# Side-chain swaps in a minibinder against an integrase catalytic domain-containing protein

The target was an integrase catalytic domain-containing protein.

Target sequence: MEVLTTDITYLPFGHSMLYLSSIMDIYNGEIVAYKIDDKQDQSLVNDTLNQIDIPEGCILHSDQGSVYTSYAYYQLYEEKGIIRSMSRKGTPADNAPIESFHSSLKSETFYINNELNRSNHIVIDIVEKYIKNYNNNRIQQKLGYLSPVKYRELIA

Starting binder sequence: QEEEEEEEEEKDEKKYKIILDLLDVYFEMDGKDKDEQEKLLIEFLKKKGLYENEKLVEEVKKIVEENNDRHEKYKKVNKALMKYVLQ

A model of the two together, with the target as the first chain:
């Protein structure tokens, strides 16, 4: 675990909204932490980052969102020995892997199951089942047709 | 009125779990040929007690036969389940 990326995506359903904060290990594309909440605030991203034991000197990449530039998030960087990296404005390719993951989650299940998306816990269950399958079962050509978890286990 | 809303939510929760478990099958179908994908889908229907629904079974077999793309098969089977299970 040397370079991580993080981002938030919106999960709209009916008149409601949930927010998914994810952290991805760029090496194998594994989602190593995530949190879903009905508020897009500082606690969402702090709680996501606090789920993982990050090696000192690890790079954490994000966009320039206010939650990532906040003093509270900076304190977490310092406490954990994490090196901050941020996309420049107008360079969306820097976060392409996690944006691609969020896009796939939505297109492969969330939008297809729109008629089921009636409550927070249903949406949460959908997202959690997708992430579990993605990590353990999503075969990727760049990983030699292994899933993120299988690839990590092979090189462990 | 509150009790009716809770009962409807519980029914919806039970029904959506069948559809949600189809996502597991979608991932299992990756790298499989049409015959094996059909077997996985039929086994899923048996596990969920849906194999007795002859129209659903026939529609699922037709979907697997008529489509080459795994994602399109998943989308169409999902829609068929919503039609026969969630209504």
């Amino acid at each position: 675990m040397e370079v991580l990326t993080t981002d938030i995506t919106y999960l709209p359903f009916g008149h409601s909204m949930l927010y998914l904060s994810s952290i991805m290990d760029i090496y194998n594309g594994e989602i190593v932490a995530y949190k879903i909440d009905d508020k897009q605030d500082q606690s969402l991203v702090n709680d996501t980052l606090n789920q993982i034991d990050i090696p000192e000197g690890c790079i954490l990449h994000s966009d320039q969102g206010s939650v990532y530039t906040s003093y509270a998030y900076y304190q977490l960087y310092e406490e954990k020995g994490i090196i901050r990296s941020m996309s420049r404005k107008g360079t969306p390719a820097d976060n392409a892997p996690i944006e691609s993951f969020h896009s796939s989650l939505k297109s492969e299940t969330f939008y297809i199951n729109n008629e089921l998306n009636r409550s927070n816990h249903i949406v949460i269950d959908i997202v959690e089942k997708y992430i579990k399958n993605y990590n353990n079962n999503r075969i990727q050509q760049k990983l030699g047709y292994l899933s993120p978890v299988k690839y990590r286990e092979l090189i462990a | 009125q509150e009790e009716e809303e809770e009962e409807e939510e519980e029914k919806d929760e039970k029904k959506y779990k069948i559809i949600l478990d189809l996502l597991d099958v979608y991932f299992e179908m990756d790298g499989k040929d049409k015959d094996e994908q059909e077997k996985l889908l039929i086994e899923f229907l048996k596990k969920k007690g849906l194999y007795e629904n002859e129209k659903l079974v026939e529609e699922v077999k037709k979907i697997v036969e008529e489509n080459n793309d795994r994602h399109e098969k998943y989308k169409k089977v999902n829609k068929a389940l919503m039609k026969y299970v969630l209504q």

All structures and binding effects were computed rather than measured, so experiments might show otherwise.

## The target-facing side of helix 1

With leucine in place of Tyr16 and lysine in place of Glu59, the binder's predicted affinity moved upward. Tyr16, in helix 1, had rested against target Leu116 and Ile122, whereas the smaller leucine touched only Ile122, and binder Lys15 took up contact with Leu116. Position 59, in helix 3, had no lasting contact in either form, so leucine was the likelier contributor, though it was not tested alone. This variant became the running best.

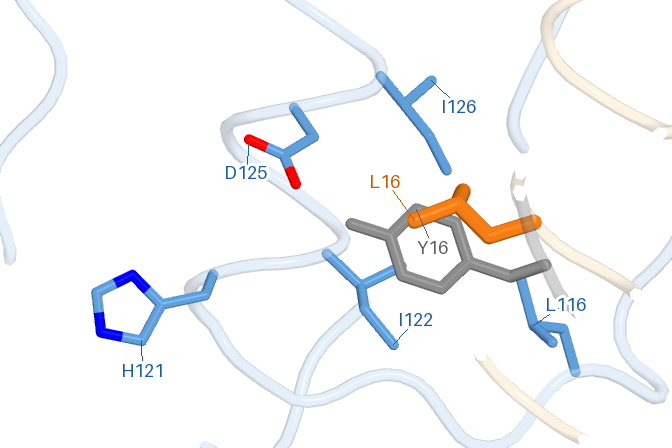
Leucine in place of binder Tyr16, with the old side chain gray, the new one orange, and target residues including Leu116 and Ile122 blue. Throughout, dashed lines are the polar contacts of just the one model drawn; the text follows the consensus of the predictions, so the two can differ.

The variant with leucine in place of Phe27 and tryptophan in place of Tyr74 was predicted to be strongly destabilizing for binding. Binder Phe27 had nestled among target Tyr130, Asn133, Tyr134, Asn137 and Arg138, while Tyr74, in helix 4, had touched target Ile112 and hydrogen-bonded to the backbone of Glu108. Lost aromatic surface or added bulk could have been responsible, but the variant could not be placed reliably on the target.

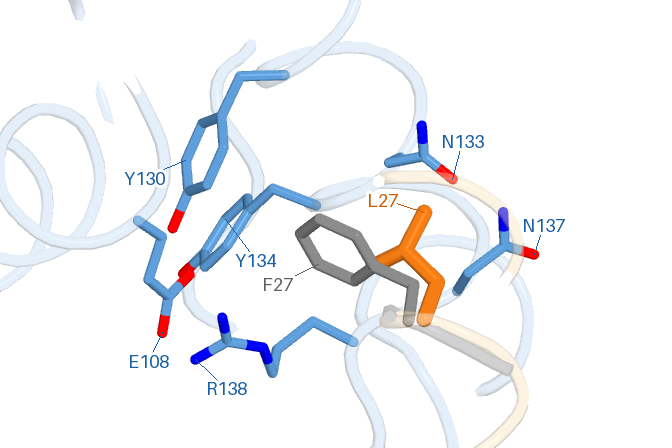
Leucine in place of binder Phe27, laid onto the earlier pose near target Tyr130, Tyr134 and Arg138.

Tyrosine in place of Asp24, with phenylalanine in place of Tyr26, was modelled as sharply affinity-reducing. Binder Asp24 had formed a salt bridge with target Lys129 and a hydrogen bond to Asn133, and binder Tyr26 had hydrogen-bonded to target Glu108. The swaps removed the charge and the hydroxyl suited to those bonds, a plausible cause, although no dependable bound structure emerged.

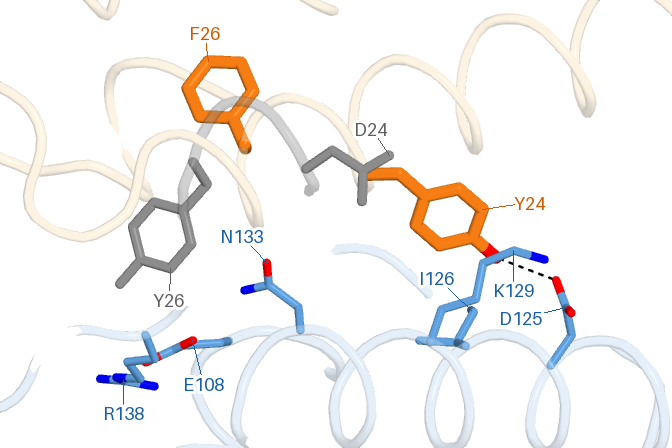
Tyrosine in place of binder Asp24 and phenylalanine in place of Tyr26, near target Glu108, Lys129 and Asn133.

Within the binder, isoleucine in place of Leu20 and leucine in place of Phe27 greatly decreased predicted affinity. Leu20 had lain against target Ile126 and Lys129, and the new contacts could not be assigned with confidence. This second setback with Leu27 suggested that the patch around target Tyr130 and Tyr134 preferred a ring, though isoleucine's branching near the backbone may also have mattered.

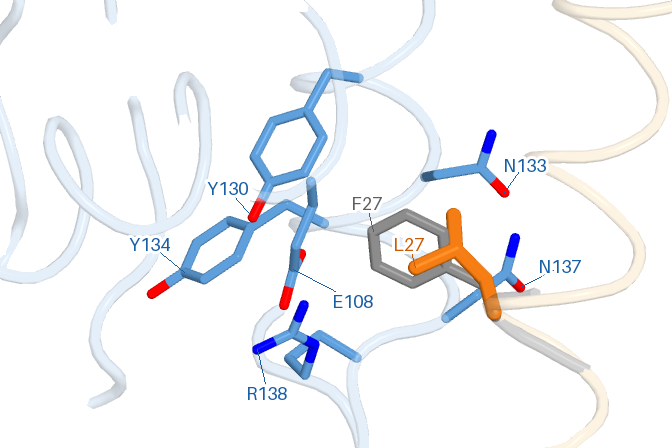
Leucine in place of binder Phe27, superimposed on the earlier pose beside target Tyr130, Asn133 and Tyr134.

Arginine in place of Leu20 and glutamate in place of Asp24 sent computed binding steeply downward. Both original side chains had engaged target Lys129. Arginine may have been repelled by that lysine, and glutamate may have been too long for the original bonds, but the variant's position on the target remained uncertain.

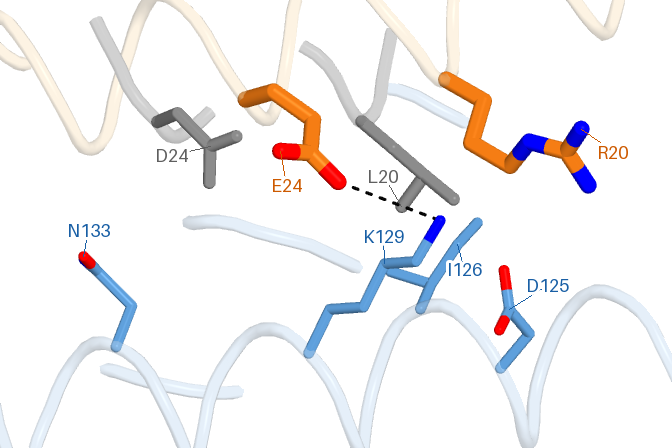
Arginine in place of binder Leu20 and glutamate in place of Asp24, near target Ile126, Lys129 and Asn133.

Leucine in place of Ile19, paired with histidine in place of Tyr26, was highly destabilizing for the modelled complex. Position 19 still touched target Leu116, but histidine only grazed target Glu108, losing the tyrosine's hydrogen bond. Binder His71 also lost its bond to the backbone of target Ser107. The contacts pointed toward position 26, without clearing the other swap.

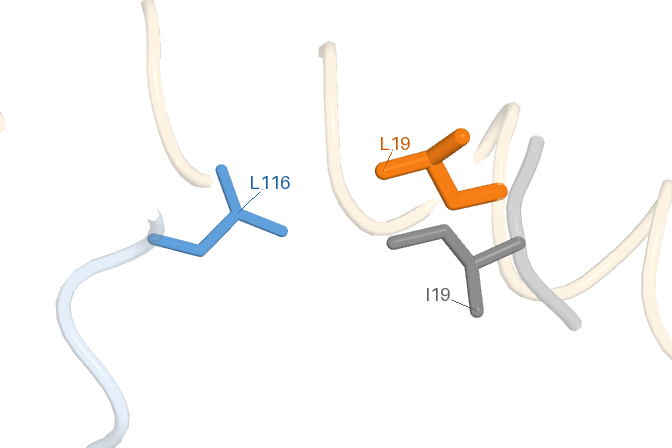
Leucine in place of binder Ile19, beside target Leu116.

## The loop and the early turns of helix 1

Glutamine in place of Asp30 was predicted to be strongly affinity-enhancing. In this binder loop, aspartate had simply leaned on target Ile139. Glutamine kept that contact and added hydrogen bonds to the backbone of target Asn137 and Ile139, probably because its amide reaches farther and can donate as well as accept. Some distance away, binder Glu8 and Asp12 gained salt bridges with target Arg118. The swap joined Leu16 and Lys59 in the running best.

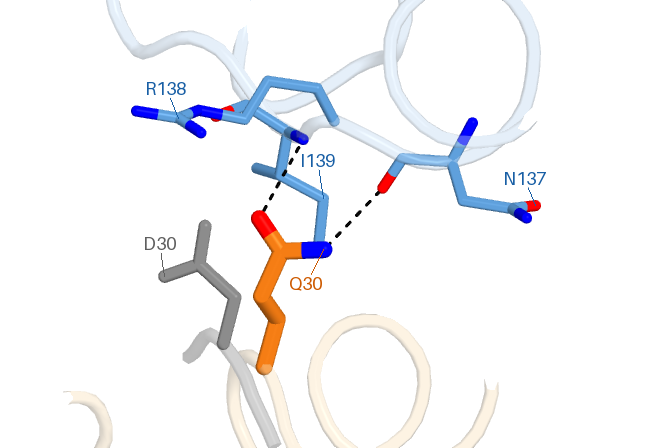
Glutamine in place of binder Asp30, near target Asn137, Arg138 and Ile139.

In helix 1 of the binder, tryptophan in place of Asp12 greatly lowered the expected affinity. Aspartate had paired with target Arg118 and touched Ile122. Tryptophan lay against target Leu116 and Arg118 but offered no charge, and the salt bridge from binder Glu8 disappeared too. Nonpolar contact apparently could not repay the loss of charge pairing.

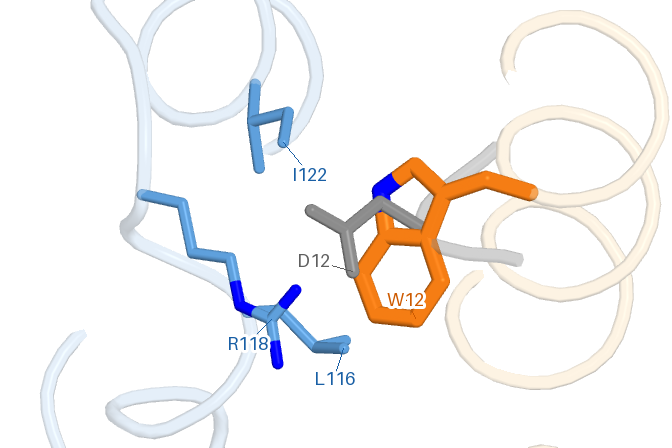
Tryptophan in place of binder Asp12, near target Leu116, Arg118 and Ile122.

## The later turns of helix 1 and the adjoining loop

With aspartate in place of Leu23 and lysine in place of Tyr26, predicted binding fell steeply. Leucine had sat against target Lys129 and Tyr130, and tyrosine against target Glu108. Neither replacement held a lasting contact, despite the opposite charges available, and binder Phe27 lost touch with target Tyr134. These positions seemed to need packing more than charge.

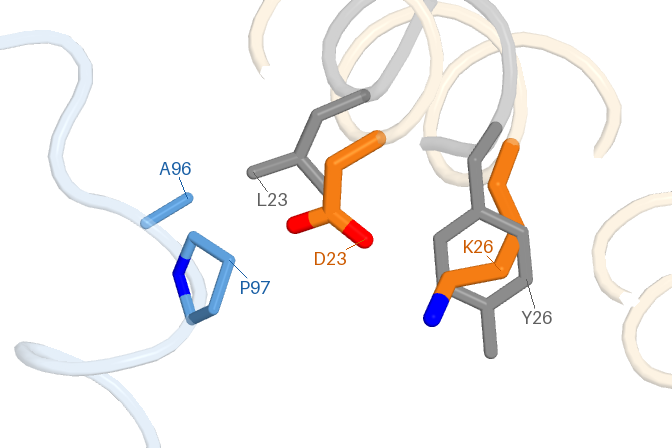
Aspartate in place of binder Leu23 and lysine in place of Tyr26, with the old binder laid onto the new pose and target Ala96 and Pro97 drawn.

The variant with valine in place of Ile19 and isoleucine in place of Leu23 was computed to be stabilizing for binding. Though smaller, valine kept target Leu116 and also met Asn113 and Ile126. Isoleucine kept target Lys129 and exchanged Tyr130 for Thr109. The branched pair may have let the helix settle more snugly, and both swaps entered the running best, their separate effects unknown.

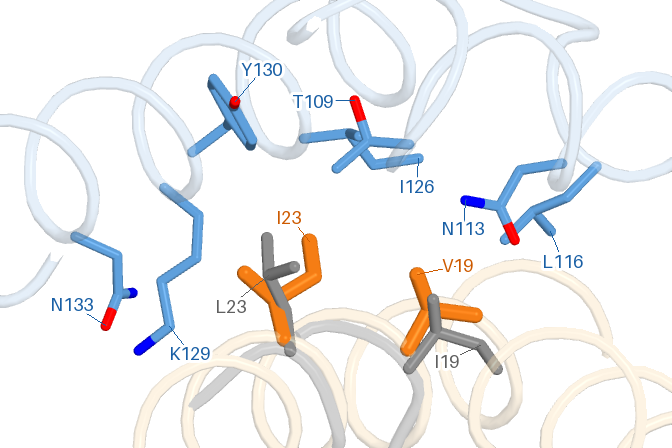
Valine in place of binder Ile19 and isoleucine in place of Leu23, near target Thr109, Asn113, Leu116, Ile126 and Lys129.

Phenylalanine in place of Tyr26, with lysine in place of Gln30, was severely affinity-reducing in the prediction. The swaps removed the hydroxyl that had bonded to target Glu108 and the amide that had bonded to the backbone of target Asn137 and Ile139. Either loss could have mattered, and there was no trustworthy bound arrangement to distinguish them.

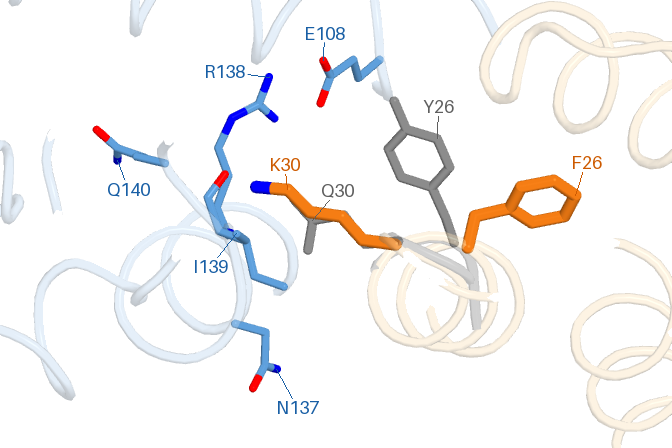
Lysine in place of binder Gln30 and phenylalanine in place of Tyr26, laid onto the earlier pose near target Glu108, Asn137 and Ile139.

Within the binder, alanine in place of Glu8 and tryptophan in place of Phe27 decreased modelled affinity. Alanine gave up the salt bridge with target Arg118. Tryptophan reached the same target residues as phenylalanine, but neighbouring binder Tyr26 lost its hold on target Glu108. The cost may have come from the missing charge, the larger ring or both.

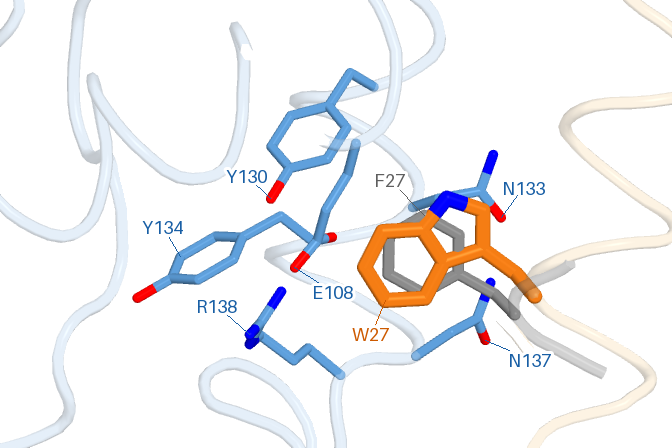
Tryptophan in place of binder Phe27, near target Glu108, Tyr130, Tyr134 and Arg138.

## The surface around target Leu116 and Arg118

Glutamate in place of Asp12 and glutamate in place of Tyr74 drove predicted binding sharply downward. Despite keeping its charge, position 12 left target Arg118 and bonded to the backbone of Asn117, and binder Glu8 lost its salt bridge as well. Binder Glu74 only brushed target Ile112 and lacked the tyrosine's bond to the Glu108 backbone. Either disturbed site could have explained the drop.

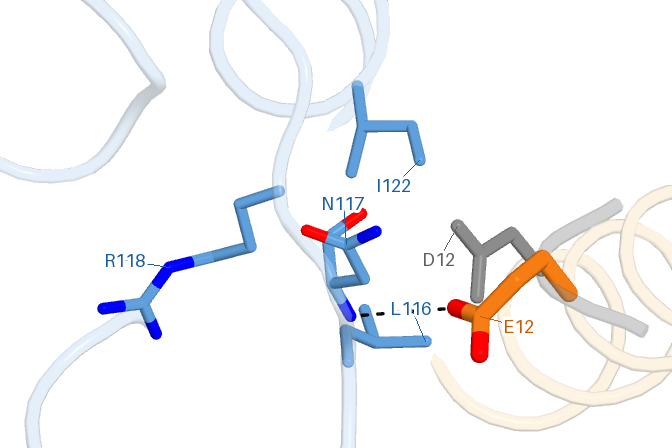
Glutamate in place of binder Asp12, near target Leu116, Asn117 and Arg118.

Tyrosine in place of Leu16, together with glutamate in place of Lys47, was predicted to destabilize binding. Leucine had by now fitted against target Ile122, Asp125 and Ile126. Tyrosine touched His121 and Ile122 and hydrogen-bonded to Asp125, but the binder's salt bridges to target Arg118 vanished. Position 47, in helix 2, had no persistent contact before or after. As in the first variant, leucine appeared the better fit, though again it was not isolated.

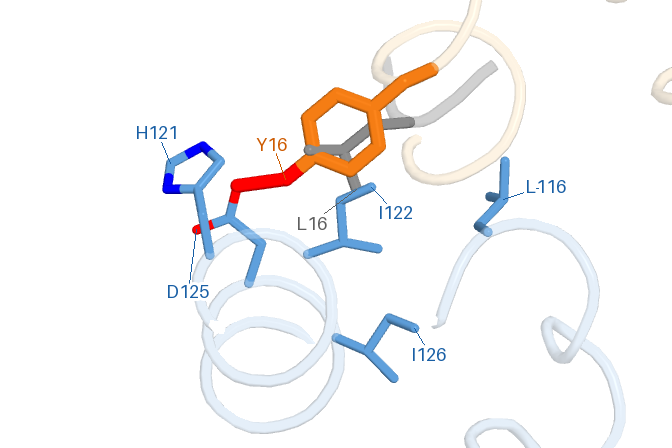
Tyrosine in place of binder Leu16, near target His121, Ile122, Asp125 and Ile126.

Tryptophan in place of Asp12, with glutamine in place of Lys75, was modelled as affinity-reducing. Position 75, in helix 4, stayed against target Ile112. Tryptophan again touched target Leu116 and Arg118 without a salt bridge, and its earlier result alone made it the likelier cause.

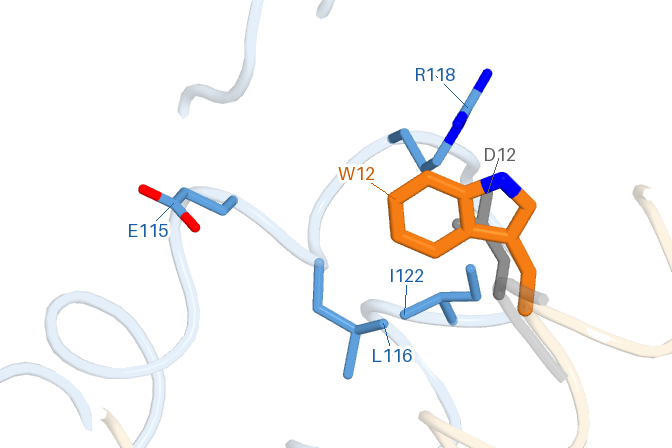
Tryptophan in place of binder Asp12, near target Glu115, Leu116 and Arg118.

## The interface as a whole

The best design overall carried Leu16, Val19, Ile23, Gln30 and Lys59. It was predicted to bind far better than the starting design, with a confidently modelled interface.

Final binder sequence: QEEEEEEEEEKDEKKLKIVLDLIDVYFEMQGKDKDEQEKLLIEFLKKKGLYENEKLVEKVKKIVEENNDRHEKYKKVNKALMKYVLQ

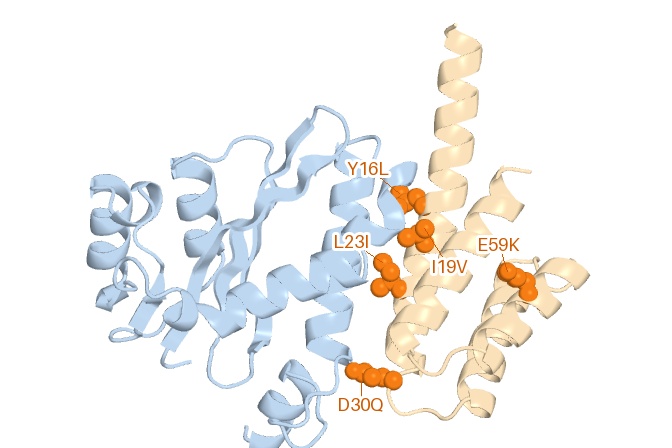
The final complex, with the target pale blue, the binder pale orange and side chains that differ from the start as orange spheres.

The predictions favored a helix with an aliphatic centre, in which binder Leu16, Val19, Leu20 and Ile23 covered the surface around target Leu116, Ile122, Ile126 and Lys129. Acids flanked it, with binder Glu8 and Asp12 meeting target Arg118 and binder Asp24 meeting target Lys129. The preferred designs also kept a tyrosine at position 26 for target Glu108, a phenylalanine at 27 for target Tyr130 and Tyr134, and a tyrosine at 74 against target Ile112. The clearest predicted gain came from glutamine at position 30, whose amide reached the target backbone.

The predictions argued most directly against tryptophan at position 12. On the weaker evidence of paired swaps, they also disfavored charges at positions 20 and 23, tyrosine at 16, longer acids at 12 and 24, and replacement of the aromatic side chains at 26, 27 and 74.